# Computed substitutions in a nanobody against a DUF3791 domain-containing protein

The target is a DUF3791 domain-containing protein from Treponema.

Target sequence: MNESMQITFMQLRIIRMFAQKMNNSISQAASLLYENGALNFIRQCFDSLHLEGDEGVYEDVERFLNAKGVTVNA

Starting nanobody, numbered sequentially along the chain: QVQLQESGGGLVQAGGSLRLSCAGSGRTDDLFQMAWFRQAPGKEREFVSSIKVASGSAVYRDSVKGRFTIARDNAANAVYLQMNSLKPEDTAVYYCAAHSYSSPYFYWGQGTQVTVSS

In this document, structures and binding effects alike are inferred by computation, not observed in experiments.

## V59P

The starting nanobody is the first current lead. The first design replaces V59, in CDR2, with proline. The valine packs against S48 and L51 of the target.

Of the two, the current lead and the V59P variant, the better predicted binder of the target is the current lead, by a plain margin. The lead stays as it is. The model gives no reliable placement for P59, so its contacts cannot be described. A likely reason is that proline, with its rigid ring, cannot simply stand in for valine's small greasy side chain.

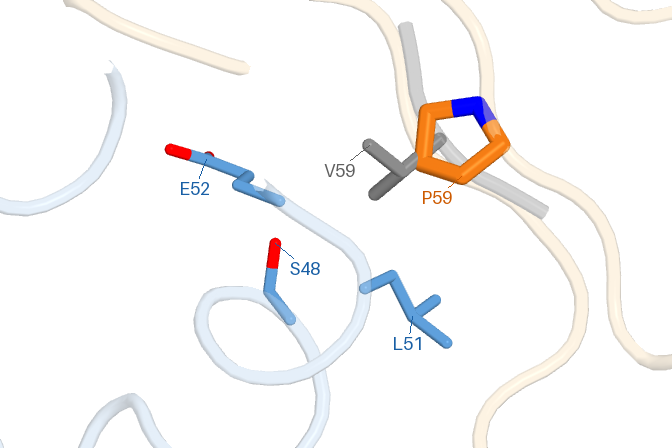
Close-up of V59P, with the old side chain in gray, the new one in orange and target residues S48, L51 and E52 in blue. Dashes in these pictures mark polar contacts in a single prediction; the text goes by what most predictions agree on, which may be fewer bonds.

## K52R

This design exchanges K52, also in CDR2, for arginine. In the current lead the lysine forms salt bridges with E52 and D60 of the target and packs against D60.

For the K52R variant, the interface with the target is predicted to bind far worse. K52 is retained. The modelled position of R52 is too uncertain to read contacts from it. Loss of charge cannot be the reason, since arginine is also positive; its bulkier head group may suit this acidic spot less well, but the contacts do not settle the matter.

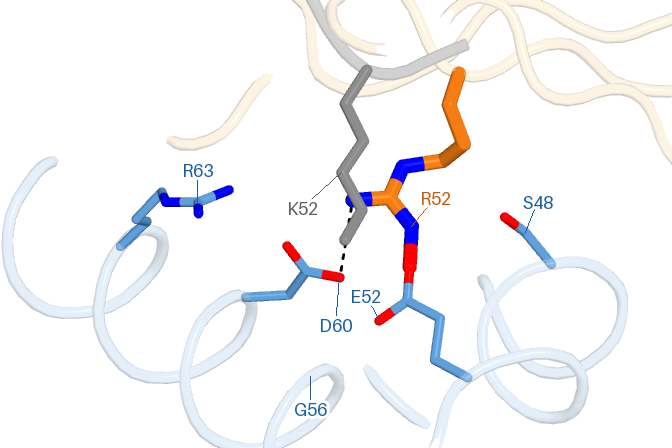
Close-up of K52R, with the old side chain in gray, the new one in orange and target residues S48, E52, G56, D60 and R63 in blue.

## S50I + P104G + F106W

Three substitutions come together here. In CDR2, S50 makes only slight contact with the target's S48. In CDR3, P104 lightly touches N40 and Q44, and F106 grazes Q44.

Here S50I + P104G + F106W is predicted to lower binding, plainly though not drastically. None of the three is carried forward. No trustworthy arrangement of the new side chains emerges, and the loss cannot be assigned to any one of them. All three old residues sit at the margin of the interface, so their contacts alone do not explain the result.

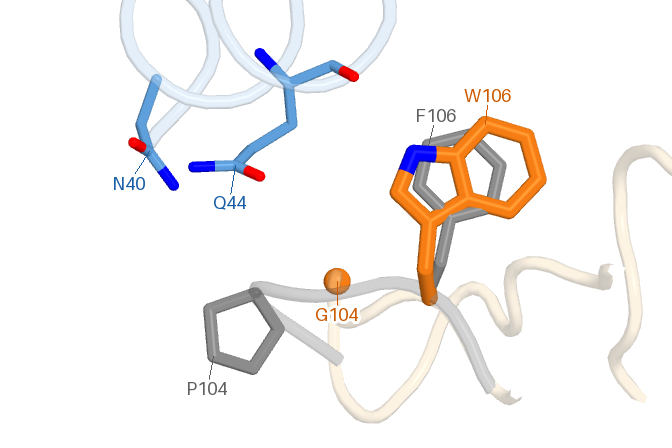
Close-up of P104G and F106W, with the old side chains in gray, the new ones in orange and target residues N40 and Q44 in blue, the variant being laid onto the earlier design's pose.

## Y101F + Y105T + F106K

All three substitutions lie in CDR3. Y101 packs against F64 and A67 of the target, while Y105 and F106 each make slight contact with Q44.

With Y101F + Y105T + F106K in place, the binder is now predicted to bind the target more readily. The trio is carried forward, and this design becomes the current lead. F101 packs against R63 as well as F64 and A67, T105 still only brushes Q44, and the K106 side chain hydrogen-bonds to the backbone of Q44. Losing the tyrosine hydroxyl may suit the greasy surface of F64 and A67, but the gain belongs to the trio and cannot be divided among its members.

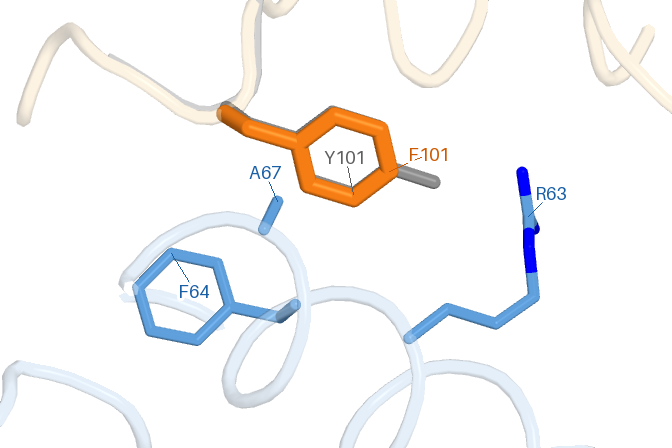
Close-up of Y101F, with the old side chain in gray, the new one in orange and target residues R63, F64 and A67 in blue.

## Q33A + A54S + F101Y

This design changes one residue in each CDR. Q33, in CDR1, hydrogen-bonds to S48 of the target; A54, in CDR2, lightly touches R63; and F101, in CDR3, packs against R63, F64 and A67. F101Y restores the starting residue at that position.

As long as Q33A + A54S + F101Y is included, the binder is expected to underperform the current lead by a wide margin. The lead remains unchanged. The new contacts are not reliably modelled. Alanine cannot replace the side-chain hydrogen bonding of glutamine, which may contribute, but the three effects are not separated.

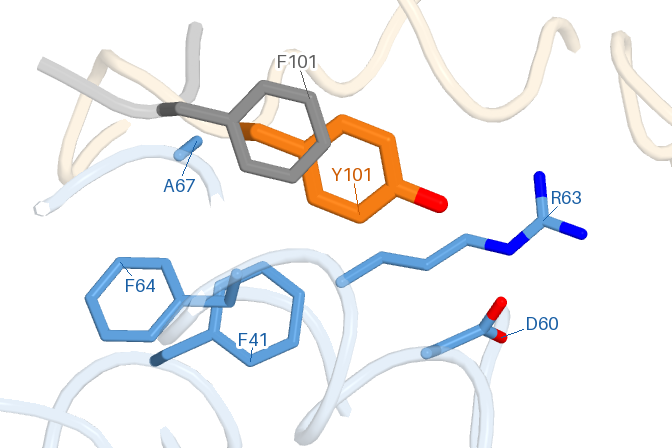
Close-up of F101Y, with the old side chain in gray, the new one in orange and target residues F41, D60, R63, F64 and A67 in blue.

## F101K

Position 101 is now changed alone, from phenylalanine to lysine. In the current lead F101 packs against the target's R63, F64 and A67.

Of the two, the current lead and the F101K variant, the better predicted binder is the current lead, and the gap is large. F101 stays. The lysine has no dependable modelled position. The likely reason is charge: lysine brings a positive group to a patch that is greasy at F64 and A67 and already positive at R63.

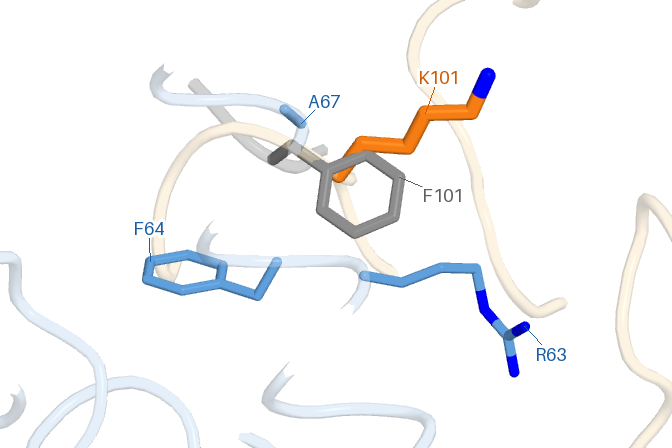
Close-up of F101K, with the old side chain in gray, the new one in orange and target residues R63, F64 and A67 in blue.

## H99F

This design replaces H99, in CDR3, with phenylalanine. The histidine packs against F41, Q44 and C45 of the target.

For the H99F variant, the interface with the target is predicted to bind far better. The substitution is carried forward into a new current lead. F99 packs against the same three residues, so the list of contacts does not by itself account for the gain. The probable reason is that phenylalanine keeps an aromatic ring while being less polar than histidine, which suits F41 and C45.

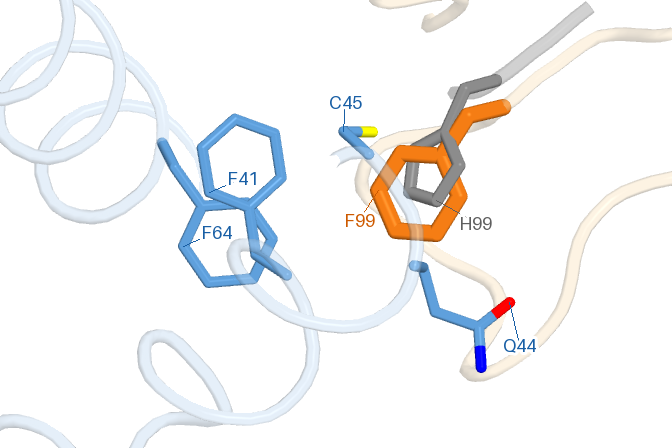
Close-up of H99F, with the old side chain in gray, the new one in orange and target residues F41, Q44, C45 and F64 in blue.

## F99I

Isoleucine now takes the place of F99, which packs against F41, Q44 and C45 of the target.

Here F99I is predicted to lower binding, by a plain margin. The current lead keeps F99. I99 packs against C45 alone, and a hydrogen bond from the backbone of the binder's F101 to the target's K68 also disappears. Isoleucine is greasy but has no aromatic ring, which probably explains its poorer hold on this patch.

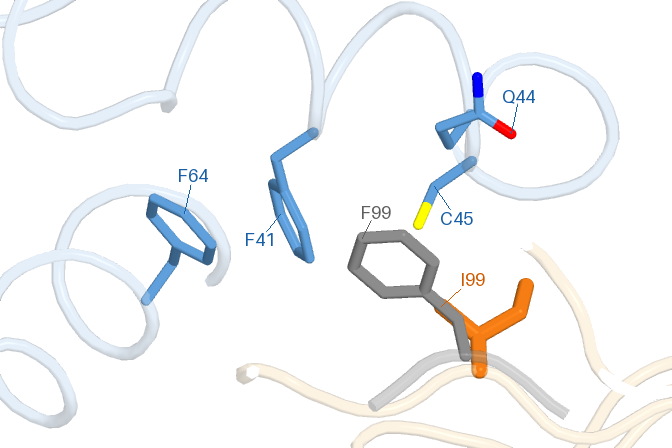
Close-up of F99I, with the old side chain in gray, the new one in orange and target residues F41, Q44, C45 and F64 in blue.

## F32V

This design turns to CDR1, replacing F32 with valine. F32 packs against F41, C45 and D60 of the target.

With F32V in place, the binder is predicted to bind the target about as before. With no gain to carry forward, the current lead keeps F32. V32 packs against F41 and F64. Elsewhere, Q33 now packs against C45, K52 against D60 and V59 against E52, while the F101 backbone loses its hydrogen bond to K68. These gains and losses may roughly cancel, with valine still supplying a greasy surface.

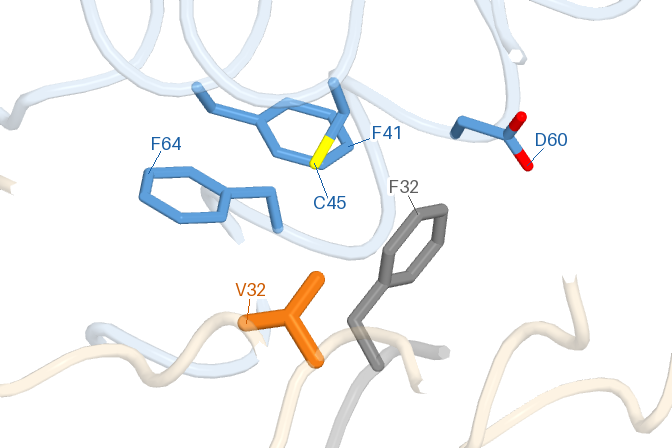
Close-up of F32V, with the old side chain in gray, the new one in orange and target residues F41, C45, D60 and F64 in blue.

## F32H + V59S + F99L

One residue changes in each CDR. F32 packs against the target's F41, C45 and D60; V59 against S48 and L51; and F99 against F41, Q44 and C45.

As long as F32H + V59S + F99L is included, the binder is expected to underperform the current lead by a wide margin. Nothing is carried forward. The modelled contacts are too uncertain to describe. Histidine and serine are more polar than the residues they replace, and leucine lacks an aromatic ring; any of these could weaken a greasy contact, but the design does not show which matters most.

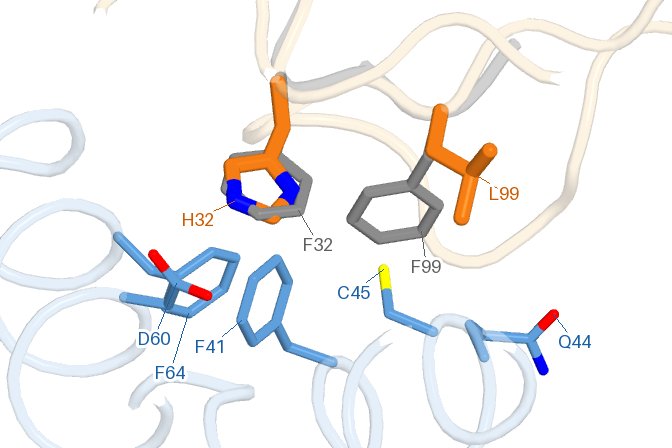
Close-up of F32H and F99L, with the old side chains in gray, the new ones in orange and target residues F41, Q44, C45, D60 and F64 in blue.

## S50G + V59T + F101G

Two CDR2 substitutions join one in CDR3. S50 only grazes the target's S48, V59 packs against S48 and L51, and F101 packs against F64 and A67 while its backbone hydrogen-bonds to K68.

Of the two, the current lead and the S50G + V59T + F101G variant, the better predicted binder is the current lead, by a large margin. It stays unchanged. The model does not place the new residues dependably. Glycine has no side chain with which to replace the packing of F101, a probable contributor, though the shares of the three substitutions remain unknown.

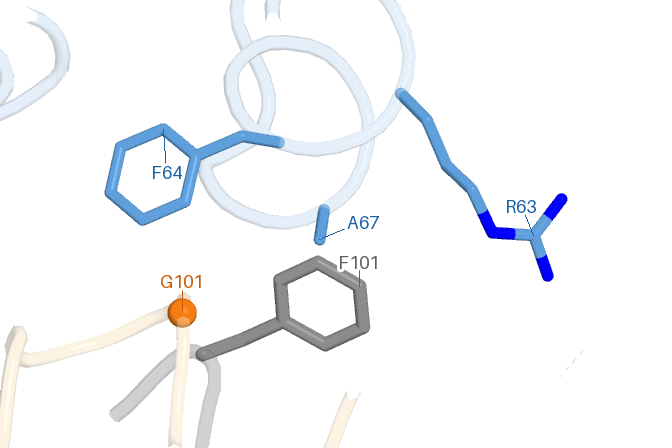
Close-up of F101G, with the old side chain in gray, the new one in orange and target residues R63, F64 and A67 in blue, the variant being laid onto the earlier design's pose.

## F99L

Leucine is now tested alone at position 99, where the phenylalanine packs against the target's F41, Q44 and C45.

For the F99L variant, the interface with the target is predicted to bind far worse. F99 is retained. No reliable contacts can be given for L99. As with isoleucine, the likely shortfall is the missing aromatic ring, since leucine is itself greasy.

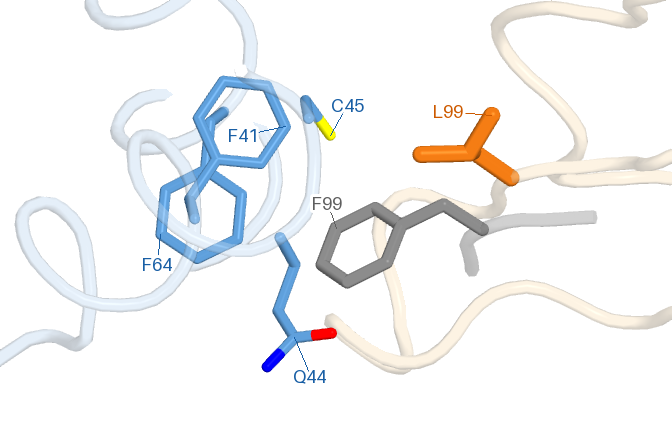
Close-up of F99L, with the old side chain in gray, the new one in orange and target residues F41, Q44, C45 and F64 in blue.

## K106F

This design replaces K106, in CDR3, with phenylalanine, the residue found there in the starting nanobody. The lysine side chain hydrogen-bonds to the backbone of the target's Q44.

Here K106F is predicted to raise binding, by a plain margin. It is carried forward, giving a new current lead that retains F99, F101 and T105. F106 now packs against Q44, while packing between the binder's F37 and the target's D47 is lost. The larger nonpolar surface of phenylalanine may more than repay the lost hydrogen bond.

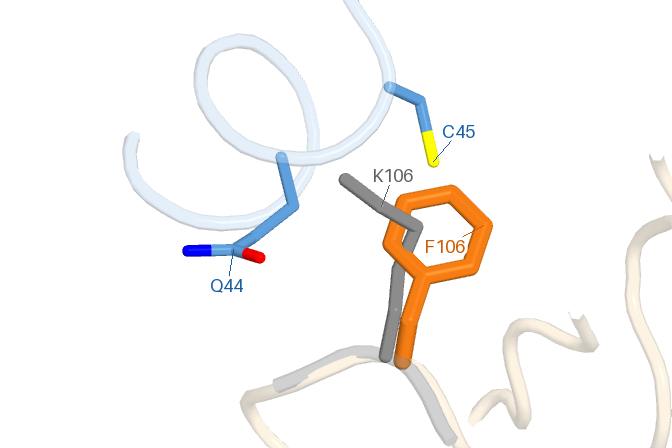
Close-up of K106F, with the old side chain in gray, the new one in orange and target residues Q44 and C45 in blue.

## S50Y + F99L + S102R

Here a CDR2 substitution accompanies two in CDR3. S50 makes slight contact with the target's S48, F99 packs against F41, Q44 and C45, and S102 lightly touches K68.

With S50Y + F99L + S102R in place, the binder is predicted to bind the target far less readily. The current lead is kept. The new side chains have no dependable modelled contacts. F99L alone was already predicted to be costly, and arginine near K68 would set two positive charges close together, but the individual contributions here are not resolved.

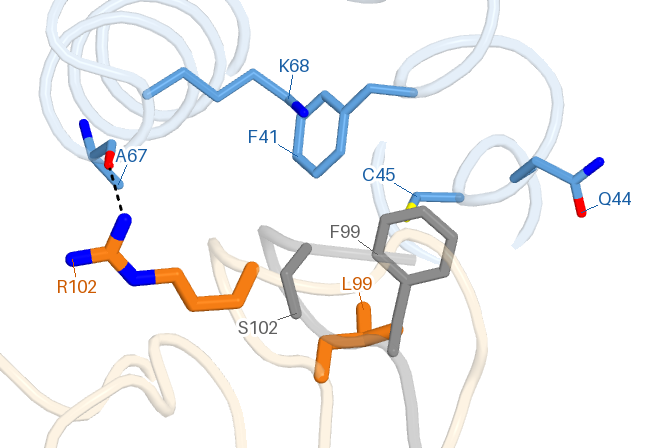
Close-up of F99L and S102R, with the old side chains in gray, the new ones in orange and target residues F41, Q44, C45, A67 and K68 in blue.

## F99H + F101Y + F106R

Three CDR3 phenylalanines change together. F99 packs against the target's F41, Q44 and C45; F101 packs against F64 and A67, with a backbone hydrogen bond to K68; and F106 packs against Q44.

As long as F99H + F101Y + F106R is included, the binder is expected to underperform the current lead by a wide margin. None of the three is carried forward. The modelled binder shifts on the target. H99 packs against C45 and hydrogen-bonds to S48, Y101 reaches F41, D60, R63 and F64, and R106 engages D47 and S48. Meanwhile F47 loses its packing against D47 and S48, and V59 its packing against S48. The new polar contacts apparently do not repay the lost greasy ones, though no single substitution can be blamed.

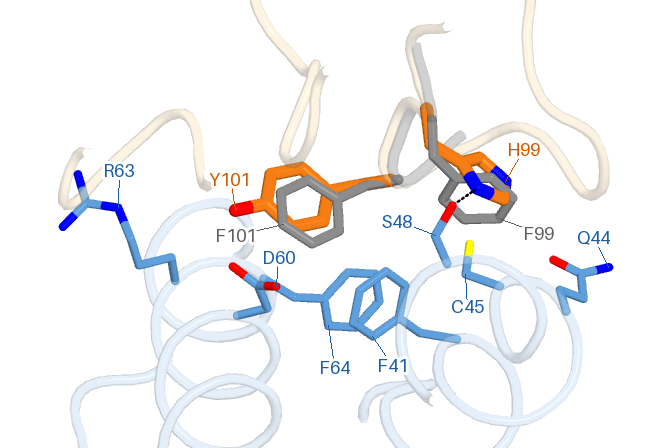
Close-up of F101Y and F99H, with the old side chains in gray, the new ones in orange and target residues F41, Q44, C45, S48, D60, R63 and F64 in blue, the old binder being laid onto the new pose.

## F99P

Proline replaces F99, which packs against F41, Q44 and C45 of the target.

Of the two, the current lead and the F99P variant, the better predicted binder is the current lead, again with a large gap. F99 remains. The placement of P99 is too doubtful to interpret. Proline is smaller than phenylalanine and has no aromatic ring, so it probably cannot cover the same patch.

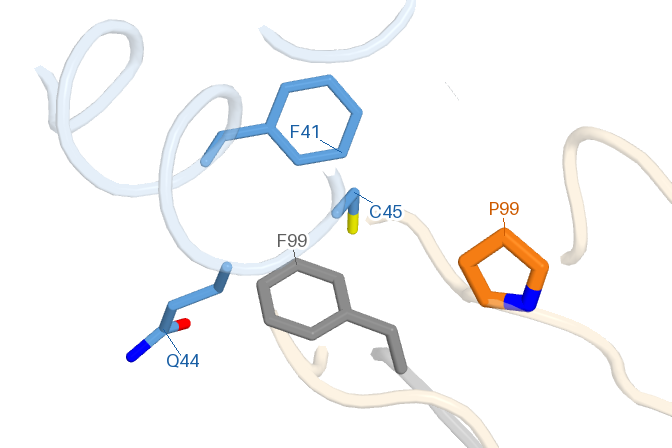
Close-up of F99P, with the old side chain in gray, the new one in orange and target residues F41, Q44 and C45 in blue.

## T105P

This design changes T105, in CDR3, to proline. The threonine only skims the target's Q44.

For the T105P variant, the interface with the target is predicted to bind far worse. T105 is kept. P105 actually packs against Q44, but two backbone hydrogen bonds vanish, from F101 to K68 and from P104 to N40. Proline's rigidity may disturb the neighboring loop, so that the added contact does not compensate.

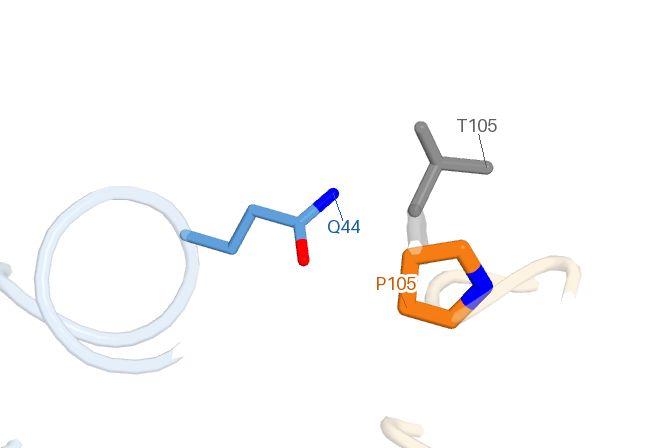
Close-up of T105P, with the old side chain in gray, the new one in orange and target residue Q44 in blue.

## S50Q

Glutamine replaces S50, in CDR2, which makes slight contact with the target's S48.

Here S50Q is predicted to lower binding by a large margin. The current lead stands. Q50 packs against S48, F101 gains packing against F41, and P104 packs against F64 and moves its backbone hydrogen bond from N40 to Q44. In exchange, the F101 backbone loses K68 and F106 loses Q44. The larger glutamine may crowd a spot that suits a small residue, although the mixed contacts do not fully explain so large a loss.

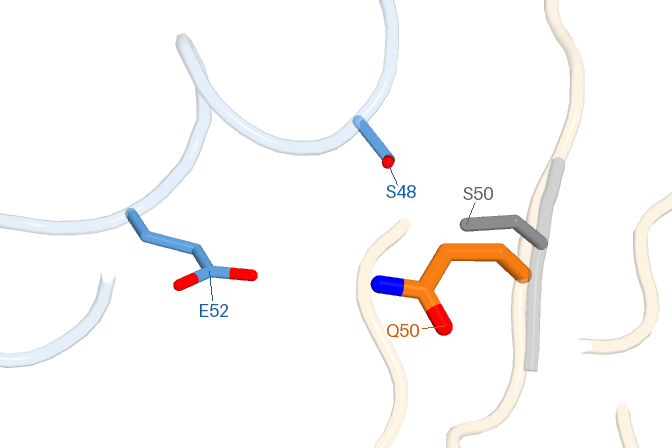
Close-up of S50Q, with the old side chain in gray, the new one in orange and target residues S48 and E52 in blue.

## The best design overall

The best predicted binder is the design reached with K106F. It differs from the starting nanobody by H99F + Y101F + Y105T, position 106 having returned to phenylalanine, and it is predicted to bind far better than the start. Whether it binds in reality is unknown.

Best design sequence: QVQLQESGGGLVQAGGSLRLSCAGSGRTDDLFQMAWFRQAPGKEREFVSSIKVASGSAVYRDSVKGRFTIARDNAANAVYLQMNSLKPEDTAVYYCAAFSFSSPTFYWGQGTQVTVSS

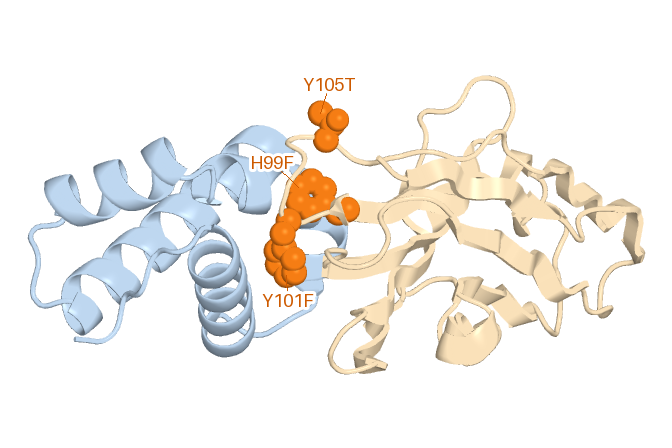
The whole final complex, with the target in pale blue, the binder in pale orange and the side chains that differ from the start shown as orange spheres.

## What this target wants from a binder

The predictions favor a greasy, aromatic CDR3 surface against the target's helices. Position 99 gives the clearest lesson: phenylalanine is preferred against F41, Q44 and C45, while histidine, isoleucine, leucine and proline are each predicted to be weaker when compared singly with it. An aromatic ring without histidine's polarity appears to be the best match.

At position 101, phenylalanine suits F64 and A67, and lysine should be avoided. Tyrosine and glycine appear only in less favorable combinations, so their separate costs are uncertain. Phenylalanine is also favored over lysine at position 106, beside Q44; tryptophan and arginine there were tried only alongside other changes. At position 105, threonine is preferable to proline, even though it barely contacts the target itself.

In CDR2, K52 faces the acidic E52 and D60, and the predictions favor keeping lysine specifically, since arginine fares far worse despite its equal charge. V59 supplies a small greasy contact to S48 and L51, where proline is disfavored; serine and threonine remain unresolved. Serine at position 50 is best left alone: glutamine is predicted to be costly, and the other replacements were never isolated.

In CDR1, position 32 is more tolerant, with valine predicted to match phenylalanine. Q33, which hydrogen-bonds to S48, and the framework residue F47, which packs against D47, S48 and L51, are sensible to retain, but neither has been tested alone. Overall, the predictions favor preserving the aromatic CDR3 contacts and the lysine facing the acidic residues, and they caution against judging a substitution only by the number of contacts it adds.